# Minibinder interface on phosphoribosyl-ATP pyrophosphatase

A lysine flanked by acidic residues marked the binding site on phosphoribosyl-ATP pyrophosphatase, an enzyme of histidine biosynthesis. It projected from a target helix whose surface ran from charged side chains at one end to a less polar patch of alanine, valine and methionine at the other. A 77-residue minibinder with three helices was modelled against this surface.

Target sequence: MTSSNQTLERLAAVIESRKGGDPQASYVARLFHKGTDAILKKVGEEATETVMAAKDGDTAKIVYEVADLWFHSMVALAHFGLGPEQVLAELERREGLSGLEEFARRGAPAPAAGSDKEANTP

Starting binder sequence: GPETREDRILRTQREVMLANGISEADFQIAAKFWRRAGSDDETVPALTEAENRRGLRLFAQLLALLPIALVRALAAQ

Predicted starting complex, target first:
């Protein structure tokens, strides 16, 4: 379960390492060089592509475009000094699931249950 | 001839914006901003300062609408 979070953390670290890098050698460095509007354009493009894939019912393309959307969203976060951990914390706050999990751990009987990179797309 | 990827993106963005009460004229300002953002291509028209401010606001509206459009499209599958 936690391996997916490690993937996001590793990707975030790679993205962060590209800040101030050579725009001619790294796509992410080039985005950081171009700045906010360029980065947000890519976020909007990939969000739109995801809508298009969903309208086509093309499940493989949905996954492809959502991955691109997440990647460019992470570039945007990094550009503002943020990372995926802040987003995950916010999502956890909204769901109330952390409160339910804490309640289950503290006092309720235990429940009966038991106990894929660097972006290579434009 | 066939639509380019950029043409399809802009057509979809237009559809989302119009469906949510943004006028054709305002979409054209947003599209001008979109084409110019991050572009090195000097054939892409420059925006006036007023167009840039309005385009940015309209683009922000689009970014807020796209998650809603996605949810609706997924629910239709």
């Amino acid at each position: 379960m936690t391996s997916s979070n490690q993937t996001l953390e590793r990707l975030a670290a790679v993205i962060e390492s590209r800040k101030g890098g050579d725009p001619q050698a790294s796509y992410v460095a080039r985005l950081f060089h171009k700045g906010t509007d360029a980065i947000l354009k890519k976020v909007g493009e990939e969000a739109t592509e995801t809508v298009m894939a969903a309208k086509d019912g093309d499940t493989a393309k949905i996954v492809y475009e959502v991955a691109d959307l997440w990647f460019h969203s992470m570039v945007a976060l990094a550009h503002f000094g943020l990372g995926p951990e802040q987003v995950l914390a916010e999502l956890e706050r909204r769901e109330g699931l952390s409160g339910l999990e804490e309640f289950a751990r503290r006092g309720a009987p235990a429940p009966a249950a038991g106990s894929d990179k660097e972006a290579n797309t434009p | 001839g066939p639509e380019t990827r950029e043409d399809r993106i802009l057509r979809t963005q237009r559809e989302v914006m119009l469906a949510n009460g943004i006028s054709e004229a305002d979409f054209q300002i947003a599209a001008k901003f979109w084409r110019r953002a991050g572009s090195d291509d000097e054939t892409v028209p420059a925006l006036t300062e007023a167009e840039n401010r309005r385009g940015l606001r309209l683009f922000a509206q689009l970014l807020a609408l796209l998650p809603i459009a996605l949810v609706r499209a997924l629910a239709a599958q």

Every structure and outcome described here came from prediction, and no affinity was measured. Each mutant was made from the best design so far, called the baseline, and compared with it. Swaps were always in the binder.

## Helix 1 and the target's acidic residues

The first mutant, R8V, replaced a helix 1 arginine that rested against target M52. The calculation had no clear preference between the two, and the starting design remained the baseline. Valine also lay against M52, which suggests that a short nonpolar side chain could supply whatever the arginine's hydrocarbon stem contributed.

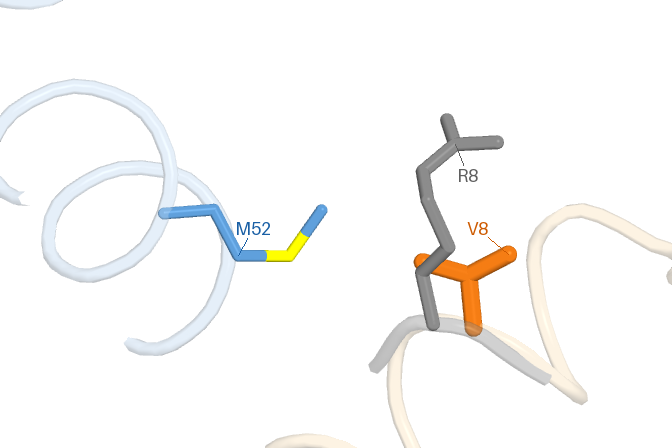
Binder swap R8V beside target M52, with the old side chain in gray, the new one in orange and the target residue in blue. These views use one predicted model apiece and draw its polar contacts as dashes; the text follows the consensus of the predictions, so the two can differ.

R8S+N52Y changed the same arginine beside target M52, together with a helix 3 asparagine that had no consistent target contact. The pair was strongly favored by the calculation and became the baseline. Binder S8 only grazed M52, while Y52 leaned on target D37 and formed a hydrogen bond with it. Tyrosine reaches farther than asparagine and offers both a ring surface and a hydroxyl to a carboxylate. That is a plausible source of the gain, although neither swap was tested alone.

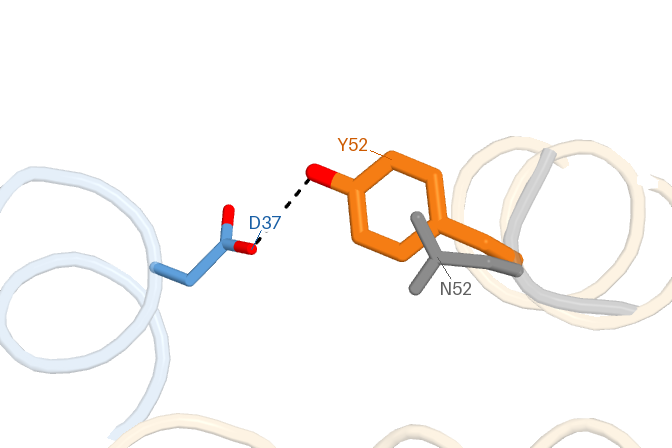
Binder swap N52Y, shown with target D37.

In R5L, leucine replaced a helix 1 arginine that formed salt bridges with target E45, E46 and E49 while sitting near the like charge of target K42. Predicted stability was about the same, so R5 stayed. The leucine kept only a packing contact with E49. That contact and relief from the repulsion by K42 may have offset the lost salt bridges in this background.

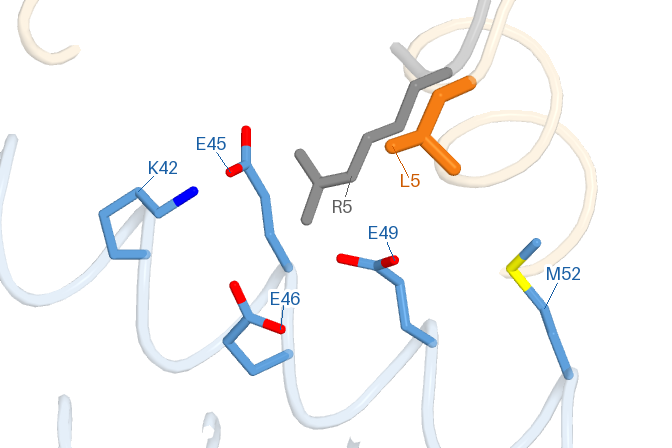
Binder swap R5L among target K42, E45, E46, E49 and M52.

## The loop after helix 2 and the end of helix 3

G38D put a side chain on a loop glycine that shared a backbone hydrogen bond with target K34. This mutant was predicted to destabilize the complex and was dropped. The aspartate made salt bridges with target K34 and K41, and small packing contacts appeared elsewhere. However, binder A37 lost its backbone hydrogen bond with K41, binder D40 its salt bridge with K34, and binder R5 its salt bridge with target E45. The new charge seems to have displaced existing interactions, perhaps by reshaping a loop that relied on glycine's flexibility.

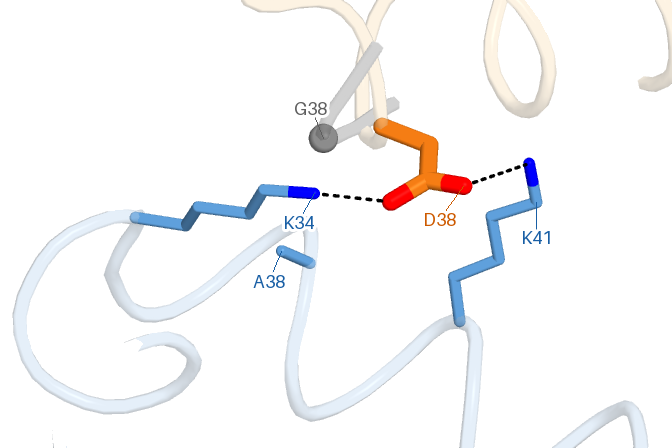
Binder swap G38D with target K34, A38 and K41.

A69I enlarged a helix 3 alanine that sat against target V51. The calculation strongly disfavored it, and the baseline kept A69. The mutant could not be placed reliably on the target, so its contacts were unknown. A likely explanation is that the helices approached too closely here to admit a branched side chain, even a hydrophobic one.

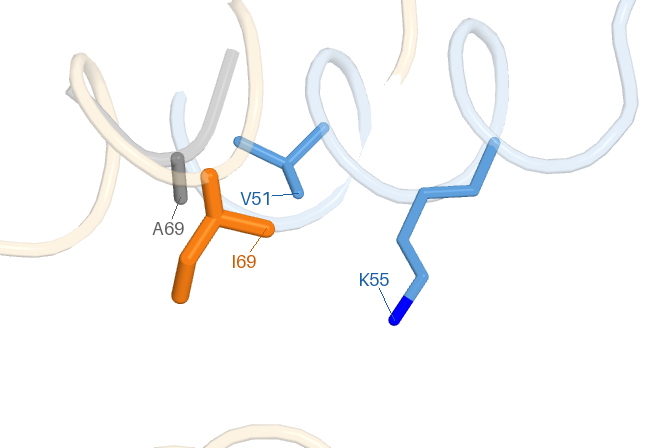
Binder swap A69I near target V51 and K55.

One turn farther along, A73E replaced an alanine in contact with target A54 and K55. It was disfavored by the calculation and set aside. The glutamate lay along K55 and formed a salt bridge with it, but neither this residue nor binder L74 now touched A54. The charge pair apparently did not repay the loss of close nonpolar packing.

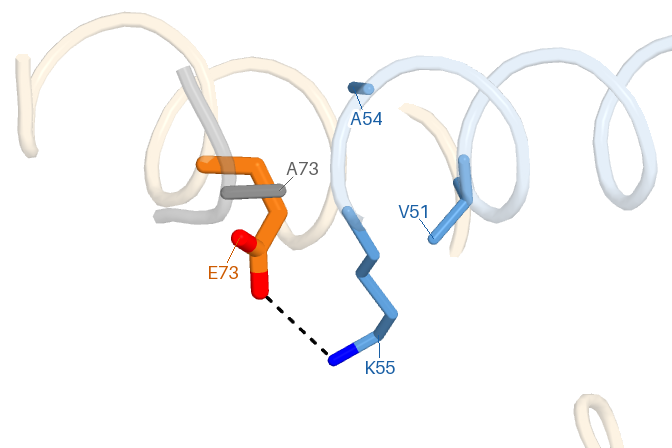
Binder swap A73E with target V51, A54 and K55.

A73R tried the opposite charge at the same alanine, next to target A54 and K55. The swap was predicted to destabilize the complex greatly, and A73 was retained. No dependable binding arrangement emerged. Both replacements were probably too large for this position, and arginine may also have been repelled by K55.

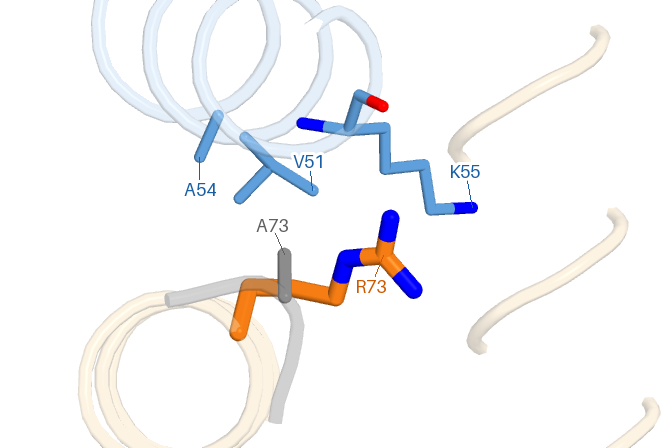
Binder swap A73R with target V51, A54 and K55.

L70K exchanged a helix 3 leucine, which lay across target T50 and V51, for lysine. This mutant was heavily disfavored by the calculation and was not kept. Its position on the target was uncertain. Lysine would presumably have had to bury its charge in a largely nonpolar contact, giving up favorable interactions with water.

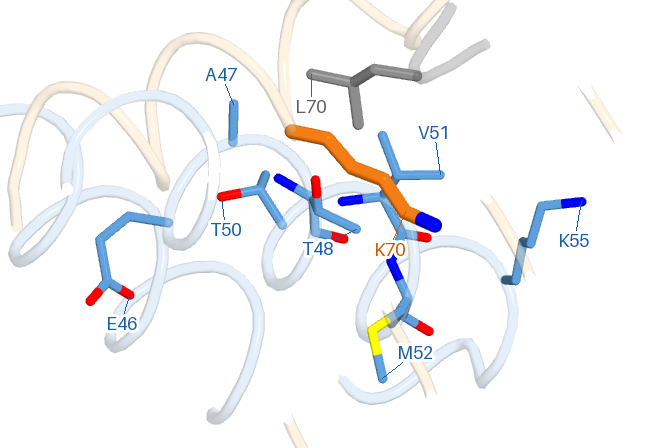
Binder swap L70K, with the mutant laid onto the earlier design's pose, among target E46, A47, T48, T50, V51, M52 and K55.

W34Y+A69L altered two helices at once. Binder W34, in helix 2, had a backbone hydrogen bond with target K41 and covered K41, G44 and E45, while binder A69 met target V51. A large destabilization of the complex was predicted, and both swaps were discarded. There was no trustworthy pose from which to read contacts. Crowding at position 69 would agree with A69I, but the tyrosine's effect could not be separated from the leucine's.

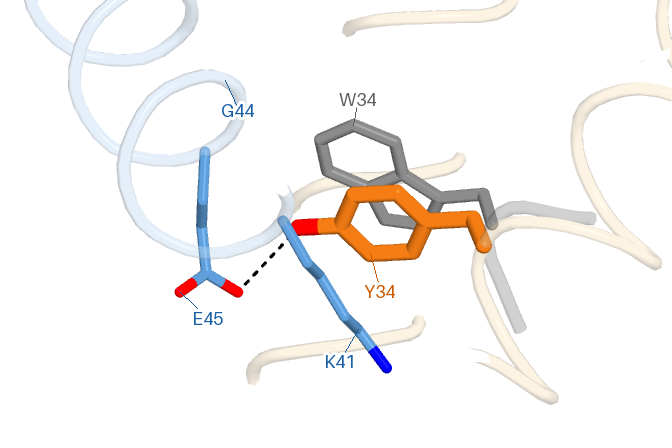
Binder swap W34Y beside target K41, G44 and E45.

## The charged stretch around target K41

L56K placed a lysine on helix 3 where the leucine had made no lasting contact with the target. The calculation favored this mutant, which became the baseline. K56 itself only brushed target D37. Elsewhere, binder E15 gained a salt bridge with target K55, binder F33 met D37 and binder F59 met target K41, while binder W34 lost contact with target G44. A positive charge near D37 probably helped, although the gain may also have come from these small shifts across the interface.

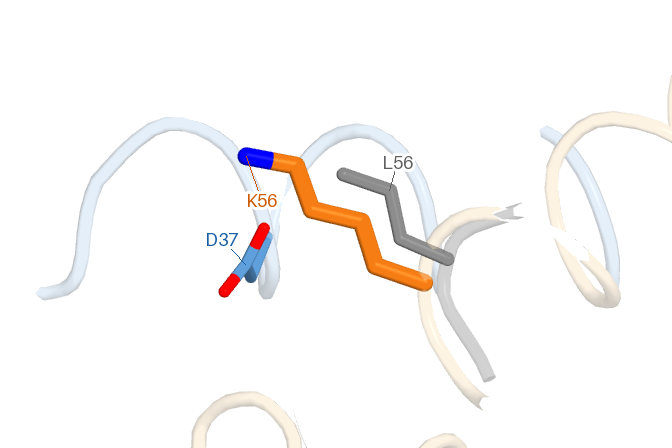
Binder swap L56K near target D37.

W34F substituted a smaller aromatic ring for the tryptophan, which in this baseline rested on target K41 and E45 and had a backbone hydrogen bond with K41. The swap was predicted to stabilize the complex and was carried forward. Phenylalanine preserved those contacts, and new salt bridges joined binder E6 to target K41 and binder K56 to target D37. The compact ring may have covered the hydrocarbon stems of K41 and E45 while letting nearby charges pair more closely.

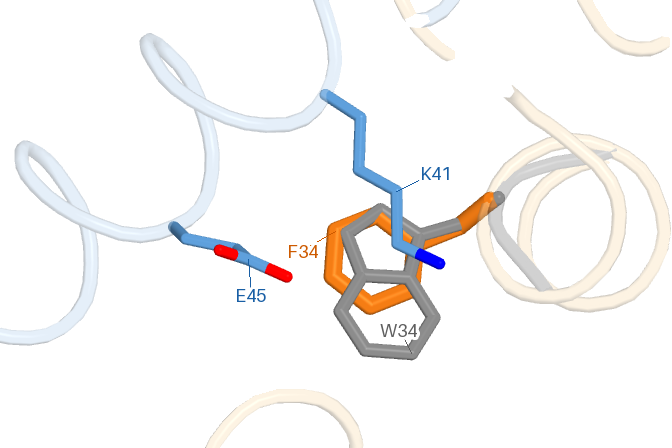
Binder swap W34F with target K41 and E45, the old binder laid onto the new pose.

R5M returned to the arginine that bridged target E45, E46 and E49 near K42. Methionine was disfavored by the calculation, so the baseline stood. It made only glancing contact with E49, and binder E6 lost its salt bridge with target K41, although binder K56 gained packing against target D37. Losing the arginine's charge cannot be the whole explanation, because R5L had been neutral. Leucine may have packed better, or R5 may have mattered more once its neighbor E6 was paired with K41.

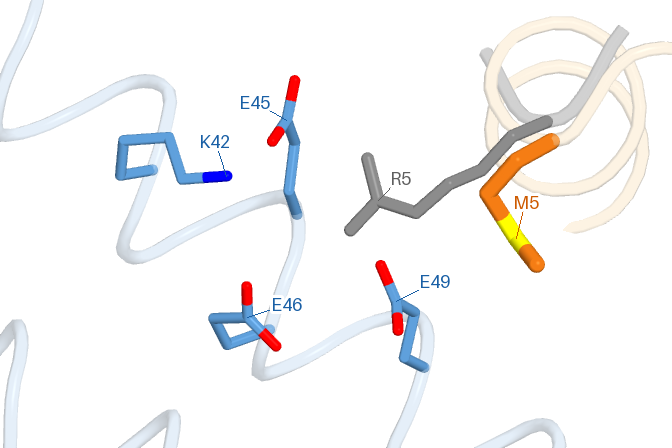
Binder swap R5M among target K42, E45, E46 and E49.

## Nonpolar contacts along the target helix

L70F introduced an aromatic ring in place of the leucine touching target T50 and V51. Favored by the calculation, this mutant took over as the baseline. F70 kept both contacts and extended to target A54 and I62. Binder T12 also reached V51, and binder Q77 reached target G57. The larger ring appears to have filled more of the hydrophobic patch, a reading that also fits the heavy penalty predicted for lysine here.

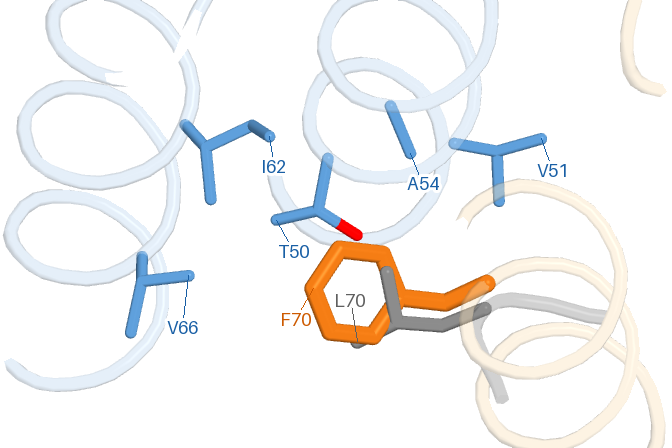
Binder swap L70F with target T50, V51, A54, I62 and V66.

I9L changed the branching of a helix 1 side chain nestled among target E45, T48 and E49. The calculation was essentially indifferent, and I9 remained. Leucine touched the same residues, suggesting that size and hydrophobic character mattered more here than exact shape.

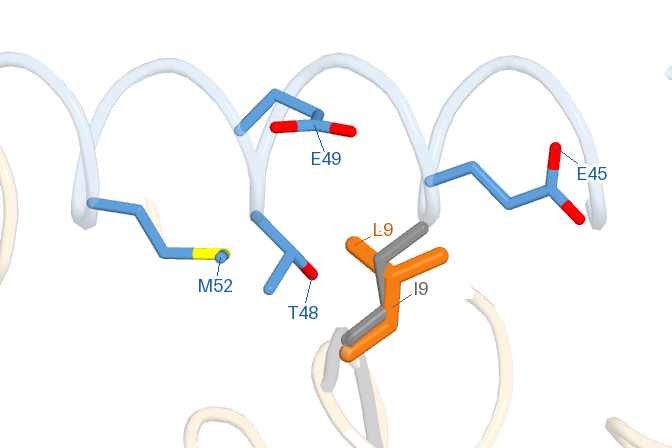
Binder swap I9L among target E45, T48, E49 and M52.

R35Q+F59M replaced a helix 2 arginine that had a backbone hydrogen bond with target K41, and a helix 3 phenylalanine that lay against target L40 and K41. Together they were predicted to destabilize the complex, and neither was adopted. Q35 scarcely reached K41, and M59 had no persistent target contact. Binder L63 picked up target V43, but the salt bridges from binder R5 to target E45 and from binder E6 to K41 disappeared. Either swap, or both, could have loosened the arrangement around K41.

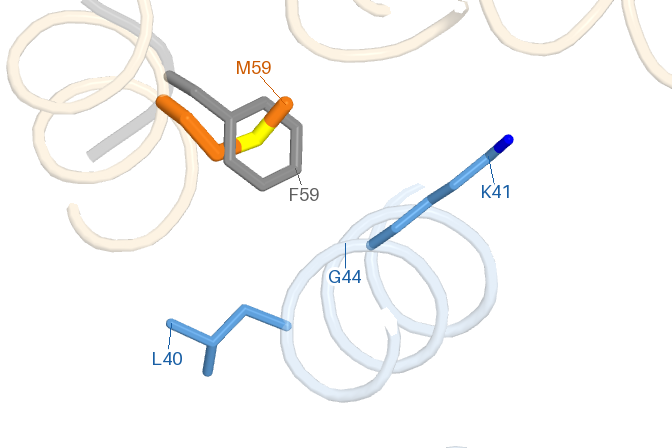
Binder swap F59M near target L40, K41 and G44.

## Helix 2 and its adjoining loop

R5N+G38Y combined a swap of the arginine paired with target E45, E46 and E49 with one of the loop glycine hydrogen-bonded to target K34. The calculation disfavored the combination, leaving the baseline unchanged. N5 formed a hydrogen bond with E49. Y38 retained the backbone bond with K34 and spread over target L31, K34, A38 and K41, while binder R35 lost its backbone bond with K41. The added surface seemingly did not make up for the missing salt bridges or a disturbed loop, but the cost could not be assigned to either swap.

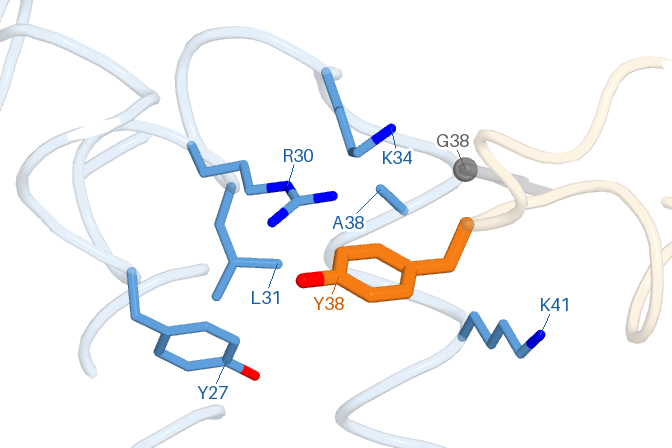
Binder swap G38Y with target Y27, R30, L31, K34, A38 and K41.

A30F added a ring at a helix 2 alanine that had no regular contact with the target. It was predicted neither to stabilize nor to destabilize the complex appreciably, and A30 stayed. The phenylalanine did not engage the target either. Binder F59 gained contact with target G44, while binder T12 lost target V51, and target D37 lost its packing with binder F33 and its salt bridge with binder K56. These indirect changes did not clearly explain the neutral result.

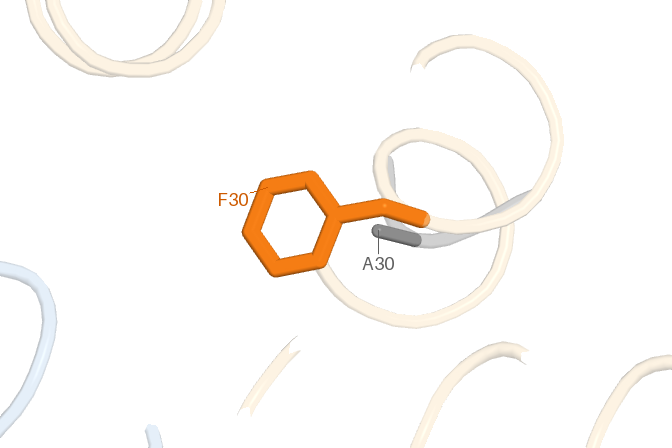
Binder swap A30F, with no target residue close enough to be drawn.

A37K lengthened a loop alanine that fitted against target D37 and K41 and shared a backbone hydrogen bond with K41. The mutant was strongly disfavored by the calculation and was rejected. The new lysine formed a salt bridge with D37 but no longer engaged K41. Target K41 also lost its salt bridge with binder E6 and its backbone bond with binder R35. A long, positive side chain probably pushed K41 away from its partners.

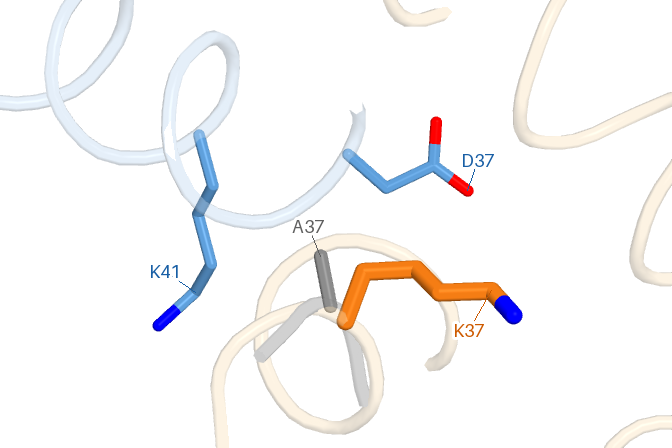
Binder swap A37K with target D37 and K41.

## The whole interface

The best design overall carried R8S+W34F+N52Y+L56K+L70F. The calculation strongly favored it over the starting design, and its interface was predicted with confidence.

Final binder sequence: GPETREDSILRTQREVMLANGISEADFQIAAKFFRRAGSDDETVPALTEAEYRRGKRLFAQLLALLPIAFVRALAAQ

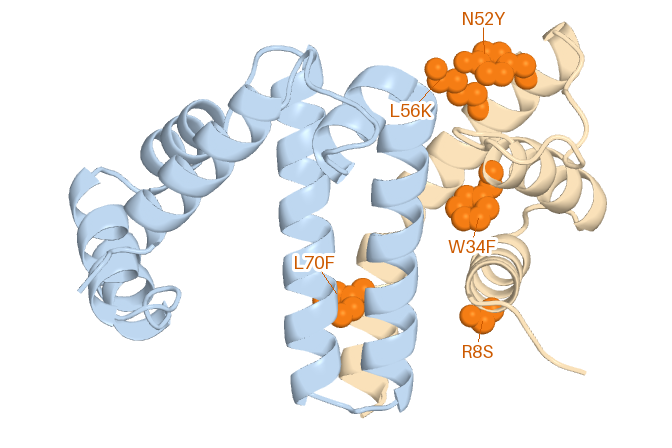
The whole final complex, with the target in pale blue, the binder in pale orange and the side chains that differ from the start as orange spheres.

At the charged end of the site, the predictions favored a binder that kept target K41 surrounded. This meant phenylalanines at binder positions 34 and 59, a salt bridge from E6, and backbone hydrogen bonds involving F34, R35 and A37. Target D37 was matched by a hydrogen-bonding aromatic at binder position 52 and a positive charge at 56. The preferred loop kept A37 and G38 small, with D40 paired to target K34.

Along binder helix 1, the favored design had arginine at position 5 facing the target's glutamates, a medium aliphatic side chain at 9, T12 and Q13 against target T48, and E15 paired with target K55. Position 8 did not need a long side chain. At the nonpolar patch around target V51 and A54, the predictions favored a large hydrophobic ring at binder position 70, with alanines at 69 and 73.

The changes to avoid, by these predictions, were extra bulk at binder position 69, lysine at 70, long charged side chains at 73, and loop swaps that gained a salt bridge at the expense of the backbone hydrogen bonds around target K41.